A phenylalanine on a strand near the N terminus, just past a loop proline, was the only aromatic residue of the site considered here. Around it lay polar side chains and a helical stretch rich in isoleucine and valine. The target was the protein-export protein SecB from Methylobacillus flagellatus, and the binder was a nanobody (VHH).

Target sequence: MAEEQAAAQEQQPAFGIEKVYVKDLSLEIPHAPQIFIQREAPQVSIELSNATAQLEEGIYEVVVTVTVTSKIADKTVFLVEVAQAGIFQIRNVPQENIDIILGVTCPNIIFPYARETISDVVTRAGFPPVLLNPVNFEALYAQQKQEQAKANGATTH

Starting nanobody: QLQLVETGGGLVKPGGSLRLSCVVSGFNFEYFFMAWVRQAPGKELEWVSTIMVLAGATYYEDSVRGRFTISTDNAKNTLYLQMSSLKPEDTAVYYCARSSYSRDPSGGVYDPWGQGTQVTVSS

In silico complex, binder last:
């Protein structure tokens, strides 16, 4: 980190949450109603991604997209996808720290909302709730930076 | 339940040192900006220092720069303010708070707050 910022009192660092909202939500139960009478335990897979967009100076949207697929063998029981978004304000913060906030802090704030939405939707669909495990966004961010540095500094293949 | 508990205040002579502690519970403070603010008798609330916990970046109000150090012990969910070279004008109730931003022209919003700890610098 930089030695103490030379910023005056009027330039203190700031971080705010302006809004949290569901940007996109889908649910599919392609084999209803017959899937409801099957007795086999399904396998659940979870995919997660995030994306960031700058809306204005100091104002960002972060979207965490969670896709939950439940299957019995090759047959989809349900598919739920949620794009959970937040609008954040970041002022008087160096860019490297902004990247960490957008890549780690914001997803950590957003993810519990996505977890709740998924649980609610799956329950409304007539299935037992799906409990998402905690996500280590620090580790995902570090892995992503390592992969990006490798791509930027090395020839592909 | 969100809770911030400050300790470590007291009476100290000019030039002395104190370390304030703030134990945080009810939220993971690593995801937030944490701050120390103070209020002297008859005066408005004054921002003292902020730390972006995850990044470890620290910020200070001009009159305390070089004398105060903000830090954390993330394993203990505890925020610290090490104060040295204390002056009579540092006399105040010191609060720890979770820092936020508001588009309101009056500045940022602090929520939640601790109960405060009194620091008195007097000869």
């Amino acid at each position: 980190m930089a030695e103490e910022q030379a910023a005056a009192q009027e330039q203190q660092p700031a971080f705010g949450i302006e809004k949290v909202y569901v940007k996109d939500l889908s649910l599919e139960i392609p084999h209803a109603p017959q899937i409801f009478i099957q007795r086999e335990a399904p396998q659940v897979s979870i995919e997660l991604s995030n994306a960031t967009a700058q809306l204005e100076e100091g104002i960002y949207e972060v979207v965490v997209t969670v896709t939950v697929t439940s299957k019995i063998a090759d047959k989809t029981v349900f598919l739920v996808e949620v794009a959970q978004a937040g609008i954040f304000q970041i002022r008087n913060v160096p860019q490297e720290n902004i990247d960490i906030i957008l890549g780690v802090t914001c997803p950590n704030i957003i993810f519990p909302y996505a977890r709740e939405t998924i649980s609610d939707v799956v329950t409304r669909a007539g299935f037992p709730p799906v409990l998402l495990n905690p996500v280590n966004f620090e580790a995902l961010y570090a892995q992503q930076k390592q992969e990006q540095a490798k791509a930027n500094g090395a020839t592909t293949h | 339940q969100l809770q911030l508990v400050e300790t470590g205040g007291g009476l100290v002579k000019p030039g002395g040192s104190l370390r304030l502690s703030c134990v945080v519970s009810g939220f993971n403070f690593e995801y937030f900006f944490m701050a120390w603010v103070r209020q002297a008798p008859g005066k408005e609330l004054e921002w003292v220092s902020t730390i972006m916990v995850l990044a470890g970046a620290t910020y200070y109000e001009d009159s305390v720069r070089g004398r105060f150090t903000i830090s954390t012990d993330n394993a203990k969910n505890t925020l610290y303010l090490q104060m040295s070279s204390l002056k009579p004008e540092d006399t105040a109730v010191y609060y720890c708070a979770r820092s936020s931003y508001s588009r309101d022209p009056s500045g940022g919003v602090y929520d939640p707050w601790g109960q405060g700890t009194q620091v008195t610098v007097s000869s």

All structures and changes in binding described here were computed predictions, not experimental observations. Numbering ran sequentially along each chain, with no antibody scheme. Each candidate was made from, and compared with, the best design so far, called the baseline. The first baseline was the starting nanobody, which could not be placed reliably on the target.

The predicted outcome of the first candidate, Y31D+A55V+P105R, was a probable loss of binding. It altered each of the binding loops, CDR1, CDR2 and CDR3. With no trustworthy pose before or after, contacts could not explain the result, and the starting design was retained.

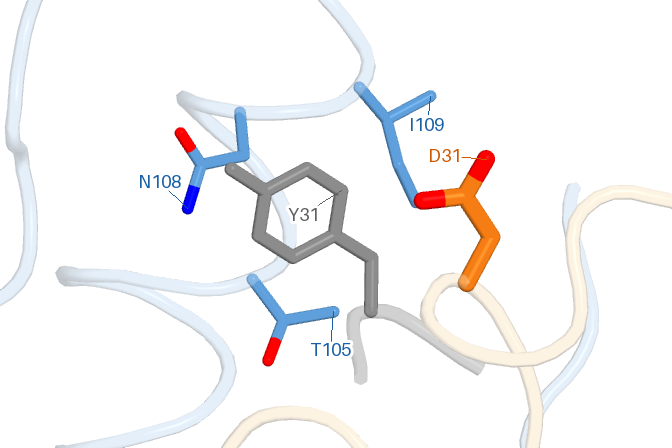
Binder Y31D beside target T105, N108 and I109, with the old side chain gray, the new one orange and target residues blue. These views use one predicted model apiece and draw its polar contacts as dashes; the text goes by what most predictions agree on, which may be fewer bonds.

S100G, computed against the baseline, was positive for binding. The nanobody now took a defined pose, with G100 of CDR3 grazing the target strand at A14 and F15. Glycine has no side chain and permits unusual backbone angles, so it may have helped the loop settle there. This candidate became the baseline.

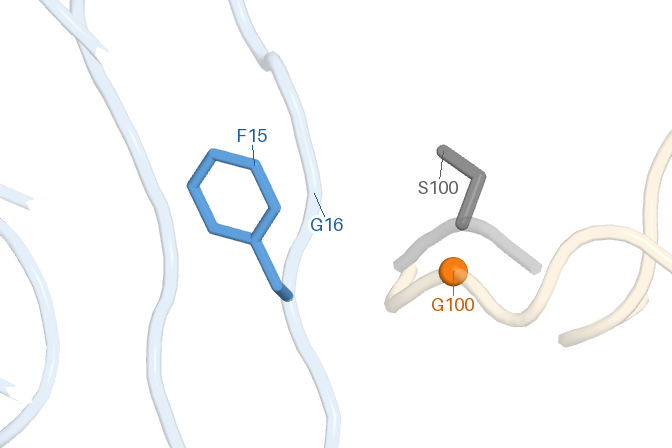
Binder S100G with target F15 and G16.

The S99Q substitution reduced predicted affinity. S99 of CDR3 had lightly brushed target Q12, P13 and F15, and with the longer glutamine the pose became uncertain. No new contacts were available to show why, and the baseline stood.

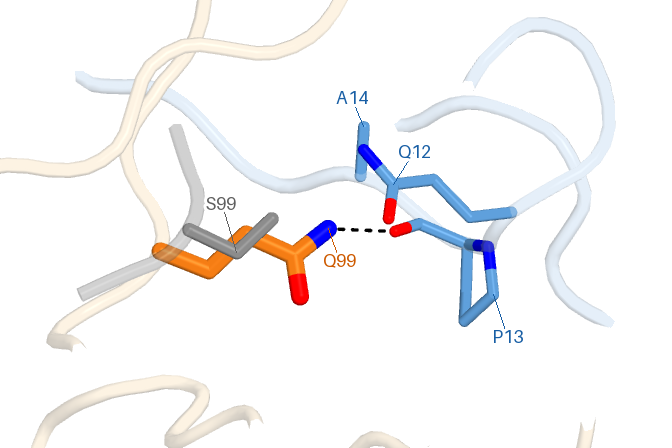
Binder S99Q with target Q12, P13 and A14.

Y31T+T50M+L54Y+G100V, when placed in the baseline, left predicted binding about where it was. In CDR1, T31 kept target I109 but traded N108 for T105. In CDR2, Y54 kept target T105 and traded V104 for N108, while M50 reached target Q12 as well as P13. V100, like glycine, only skimmed the strand. These exchanges may have balanced, and none was kept.

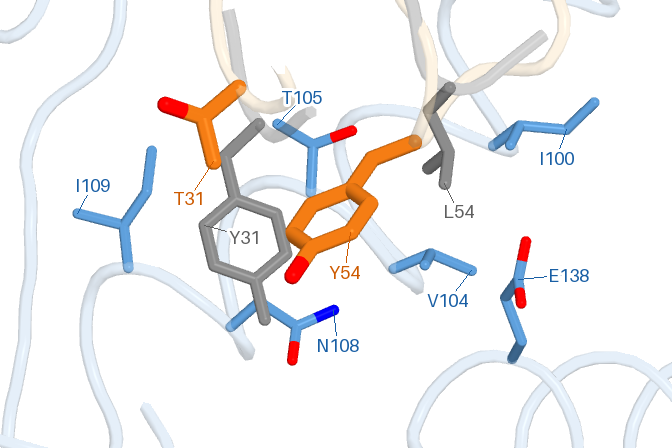
Binder L54Y and Y31T with target V104, T105, N108 and I109.

The modelled outcome of Y110Q was a loss of binding. Y110 of CDR3 had formed a hydrogen bond with target Q12, and no reliable pose survived its replacement. Glutamine can also form hydrogen bonds, so the reach or rigidity of the ring probably mattered. Tyrosine stayed.

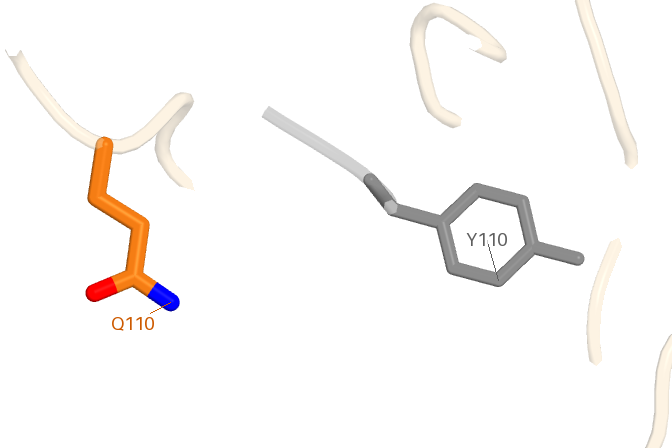
Binder Y110Q, with the old binder laid onto the new pose and no target residue near enough to draw.

Compared with the baseline, N28D+E30I+V53I+L54F was negative for predicted binding. Of the replaced residues, only L54 had steadily engaged the target, resting on helical V104 and T105. The candidate could not be placed with confidence and was dropped. Ring size at 54 was a doubtful explanation, since tyrosine had been tolerated there in another combination.

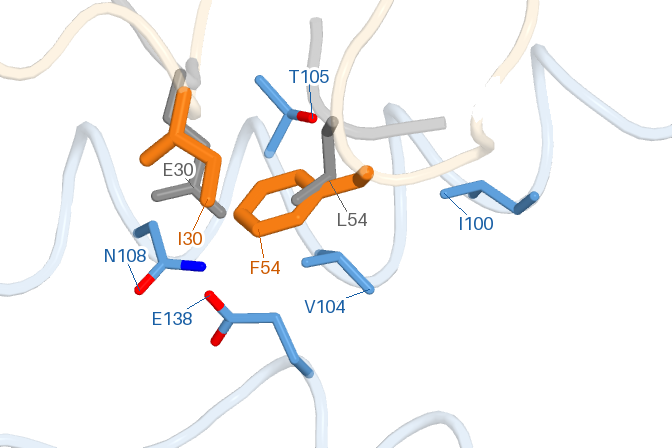
Binder L54F and E30I with target I100, V104, T105 and N108.

The L54Y+Y59I+Y101Q substitutions greatly reduced predicted affinity. Binder Y59 had lain against target P13 and P94 and hydrogen-bonded to N97. Binder Y101 had covered target A14, Q89 and R91, with a hydrogen bond to R91. Losing these rings, each combining a flat face with a polar tip, plausibly cost the design its defined pose, although no substitution was isolated. The baseline was unchanged.

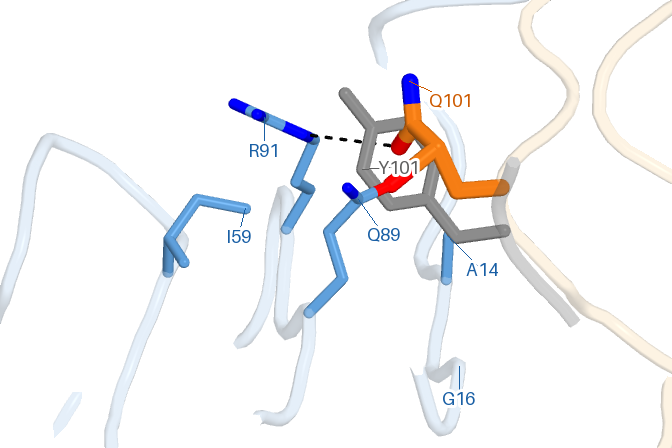
Binder Y101Q with target A14, I59, Q89 and R91.

S99Q+P105R+G108V, introduced into the baseline, shifted predicted binding favorably. Q99 formed a hydrogen bond to the backbone of target P13, where serine had made only glancing contact. Binder positions 105 and 108, previously without steady partners, now met target A6 and Q12 respectively. Because S99Q alone had been unfavorable, the gain appeared to need at least one of its companions. All three were carried forward.

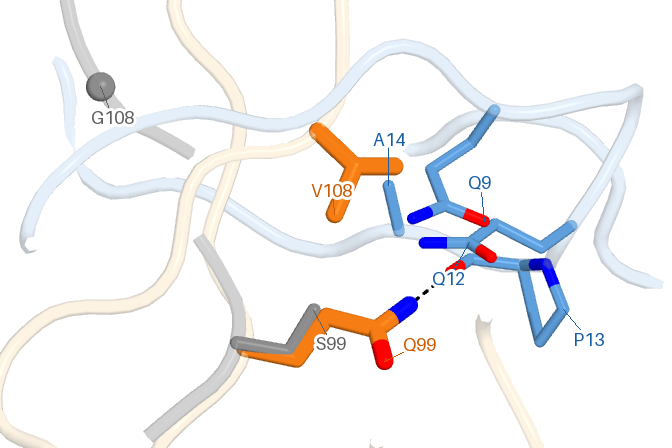
Binder S99Q and G108V with target Q9, Q12, P13 and A14.

The expected outcome of Y31D+V53A+A55V was a loss of binding. D31 preserved the hydrogen bond to target N108 but gave up the tyrosine's packing against N108 and I109. V55 met target I100 just as alanine had, and binder position 53 still had no steady partner. Elsewhere, binder M52 lost target I100. Packing seemed to have been surrendered for little return, and the candidate was set aside.

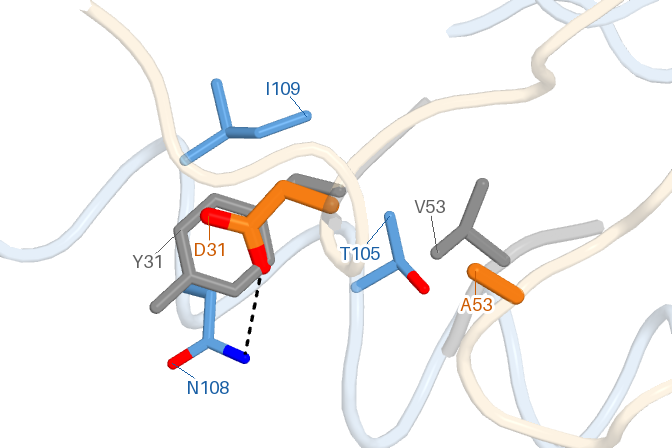
Binder Y31D and V53A with target T105, N108 and I109.

Y31D+V53A+A55V+A57I, computed against the same baseline, was strongly positive for binding. Whereas A57 had scarcely reached target N97, I57 nestled against N97 and I101. The pose shifted: V55 added target V104 to I100, D31 held target N108 and I109, and binder F32 and M52 both reached target F15.

Only A57I distinguished this candidate from the previous one, so in this background it accounted for the reversal. The larger nonpolar side chain probably filled space against the helix and reseated its neighbors. All four substitutions entered the baseline.

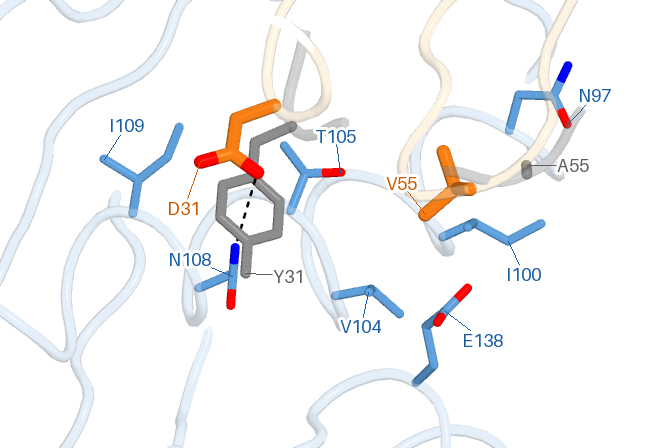
Binder Y31D and A55V with target N97, I100, V104, N108 and I109.

The T50I+M52L+I57M substitutions were roughly neutral for predicted affinity. I50 still rested on target P13, L52 kept target I101 and T105 but lost F15, and M57 added target I100 to N97 and I101. This largely nonpolar surface seemed to accept several aliphatic shapes, though gains could have masked losses. The baseline was retained.

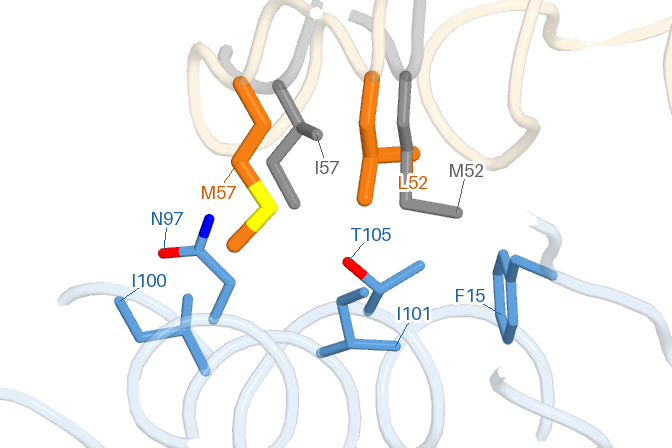
Binder I57M and M52L with target F15, N97, I100, I101 and T105.

M52T+L54I+Y59V+Y101E, when placed in the baseline, shifted predicted binding very unfavorably. No dependable pose remained. M52 had bridged target F15 and the helix at I101 and T105, and L54 had lain along target V104, T105 and N108. Binder Y59 and Y101 were again removed together, which strengthened the case for their rings without separating them from the other changes. Nothing was kept.

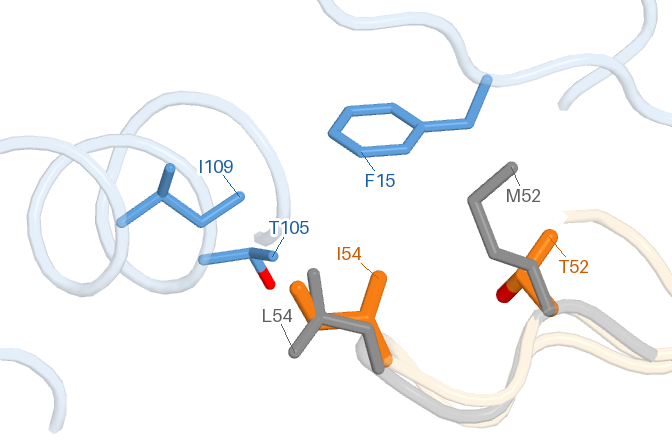
Binder L54I and M52T with target F15, T105 and I109, the old binder laid onto the new pose.

The predicted outcome of D31K was no real change in binding. Aspartate had hydrogen-bonded to target N108 and touched I109, while lysine bonded to the N108 backbone and lay against both residues. Tolerance of a charge reversal suggested that charge mattered little beside these uncharged partners. D31 remained in the baseline.

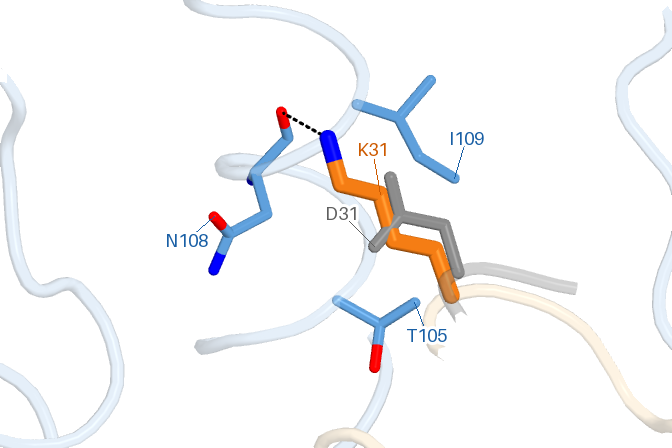
Binder D31K with target T105, N108 and I109.

Set against the baseline, F32Y+G100M+R103I was strongly negative for computed binding. Y32 kept target I17 but lost F15, and M100, for all its length, still only grazed target A14 and F15. Binder position 103 moved from target I59 to E18 and Q89, and framework W47 lost target P13. A hydroxyl may have suited the nonpolar patch poorly, but the CDR3 changes could equally have been responsible. The candidate was discarded.

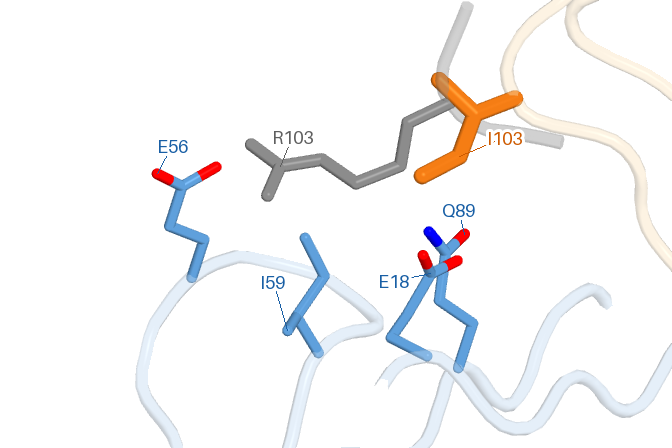
Binder R103I with target E18, E56, I59 and Q89.

The T50F substitution reduced modelled affinity. Threonine had touched target P13, and the ring reached Q12 as well, but binder W47 lost target P13 and binder F32 lost target F15. Methionine and isoleucine had been tolerated at 50 in combinations, so the rigid ring probably displaced its neighbors. T50 was retained.

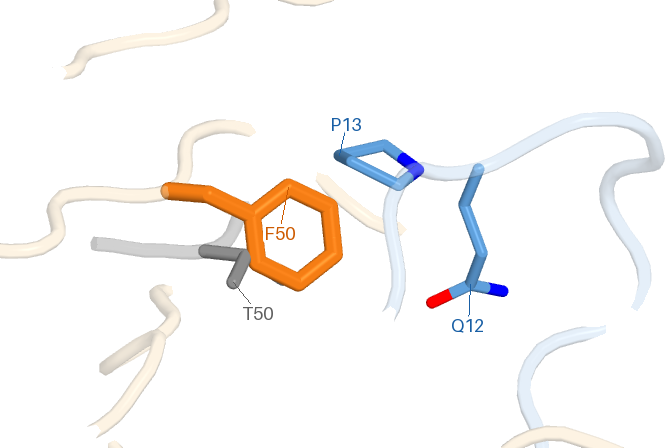
Binder T50F with target Q12 and P13.

Q99R, introduced into the baseline, shifted predicted binding sharply for the worse. Glutamine had hydrogen-bonded to target Q12 and the P13 backbone. Arginine bonded to the backbone of target Q9, Q12 and P13, yet binder W47 and T50 came away from P13, and binder Y110 lost its bond to Q12. The long side chain apparently made its own contacts at the expense of the surrounding interface. Q99 stayed.

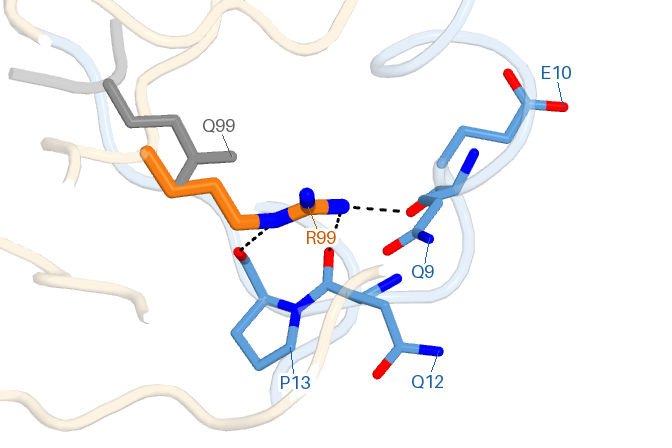
Binder Q99R with target Q9, E10, Q12 and P13.

The computed outcome of L54A+V55A+I57A+Q99S was a large loss of binding. The alanines only brushed the target helix that the larger side chains had covered from N97 to N108, and S99 lacked the glutamine's hydrogen bonds. Binder D31 also lost target N108 and I109. Contacts with helix and loop had been trimmed together, so their shares could not be separated. The baseline stood.

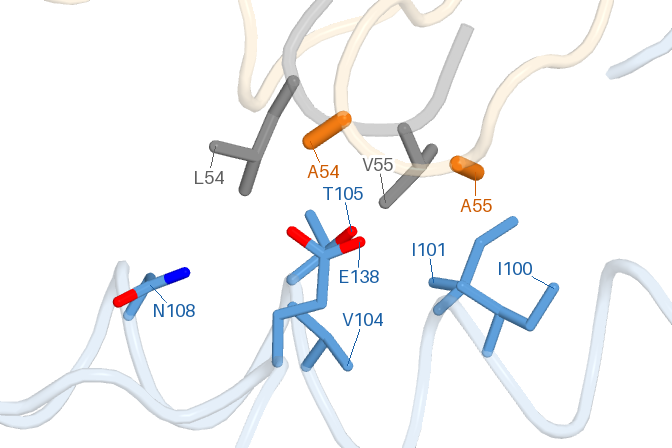
Binder L54A and V55A with target I100, I101, V104, T105 and N108.

D31Y+L54A+V55A+I57A, compared with the baseline, was strongly negative for predicted binding. Y31 hydrogen-bonded to target N108 and spread over T105, N108 and I109, but the alanines again made only faint contact with the helix. The pose shifted, and binder F32 left target F15 and I17. With Q99 retained this time, the result pointed to the loss of CDR2 bulk. The candidate was not adopted.

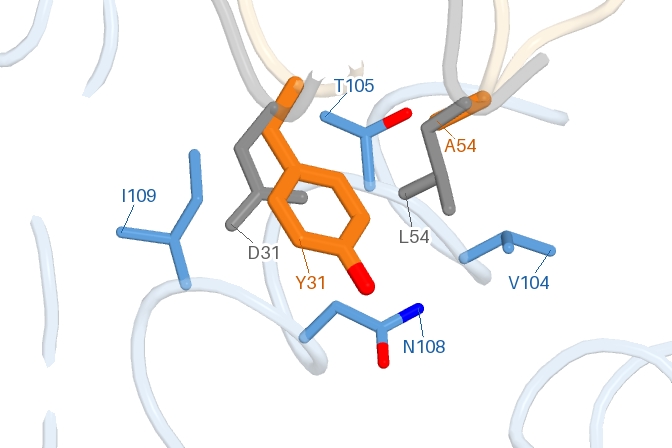
Binder D31Y and L54A with target V104, T105, N108 and I109.

The best design overall therefore carried Y31D+V53A+A55V+A57I+S99Q+S100G+P105R+G108V. It had a confidently modelled interface and was predicted to bind far better than the start.

Final nanobody: QLQLVETGGGLVKPGGSLRLSCVVSGFNFEDFFMAWVRQAPGKELEWVSTIMALVGITYYEDSVRGRFTISTDNAKNTLYLQMSSLKPEDTAVYYCARQGYSRDRSGVVYDPWGQGTQVTVSS

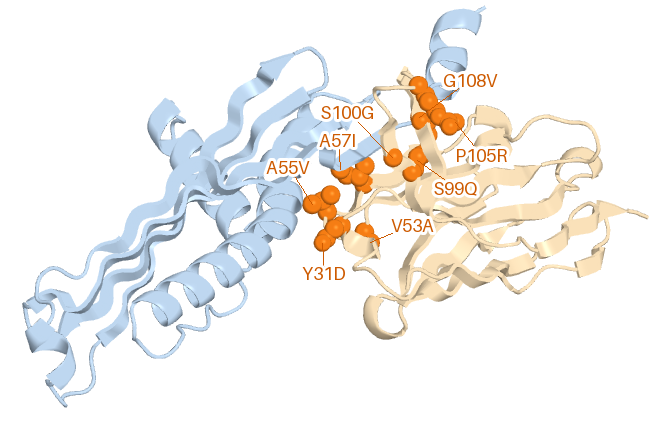
The whole final complex, with the target pale blue, the binder pale orange and side chains that differ from the start as orange spheres.

The predictions favored a binder that covered the target helix from N97 to N108 with substantial aliphatic side chains at CDR2 positions 52, 54, 55 and 57, the clearest evidence being for isoleucine over alanine at 57. Beside the helix, they favored nonpolar cover for target F15, supplied by binder F32, F33 and M52, and for target P13, supplied by binder F33, W47, T50 and Y59. Tyrosine was favored at binder position 110, bonding to target Q12, and, on evidence from combined substitutions, at 59 and 101.

In CDR3, the predictions preferred glycine to serine at 100, and favored glutamine at 99 when it came with R105 and V108. Binder position 31 was permissive, accepting either charge while bonding to target N108. The changes they disfavored were shrinking the CDR2 patch to alanines, removing the tyrosines at 59, 101 and 110, and introducing phenylalanine at 50 or arginine at 99, whose added contacts came with the loss of their neighbors' hold around target P13.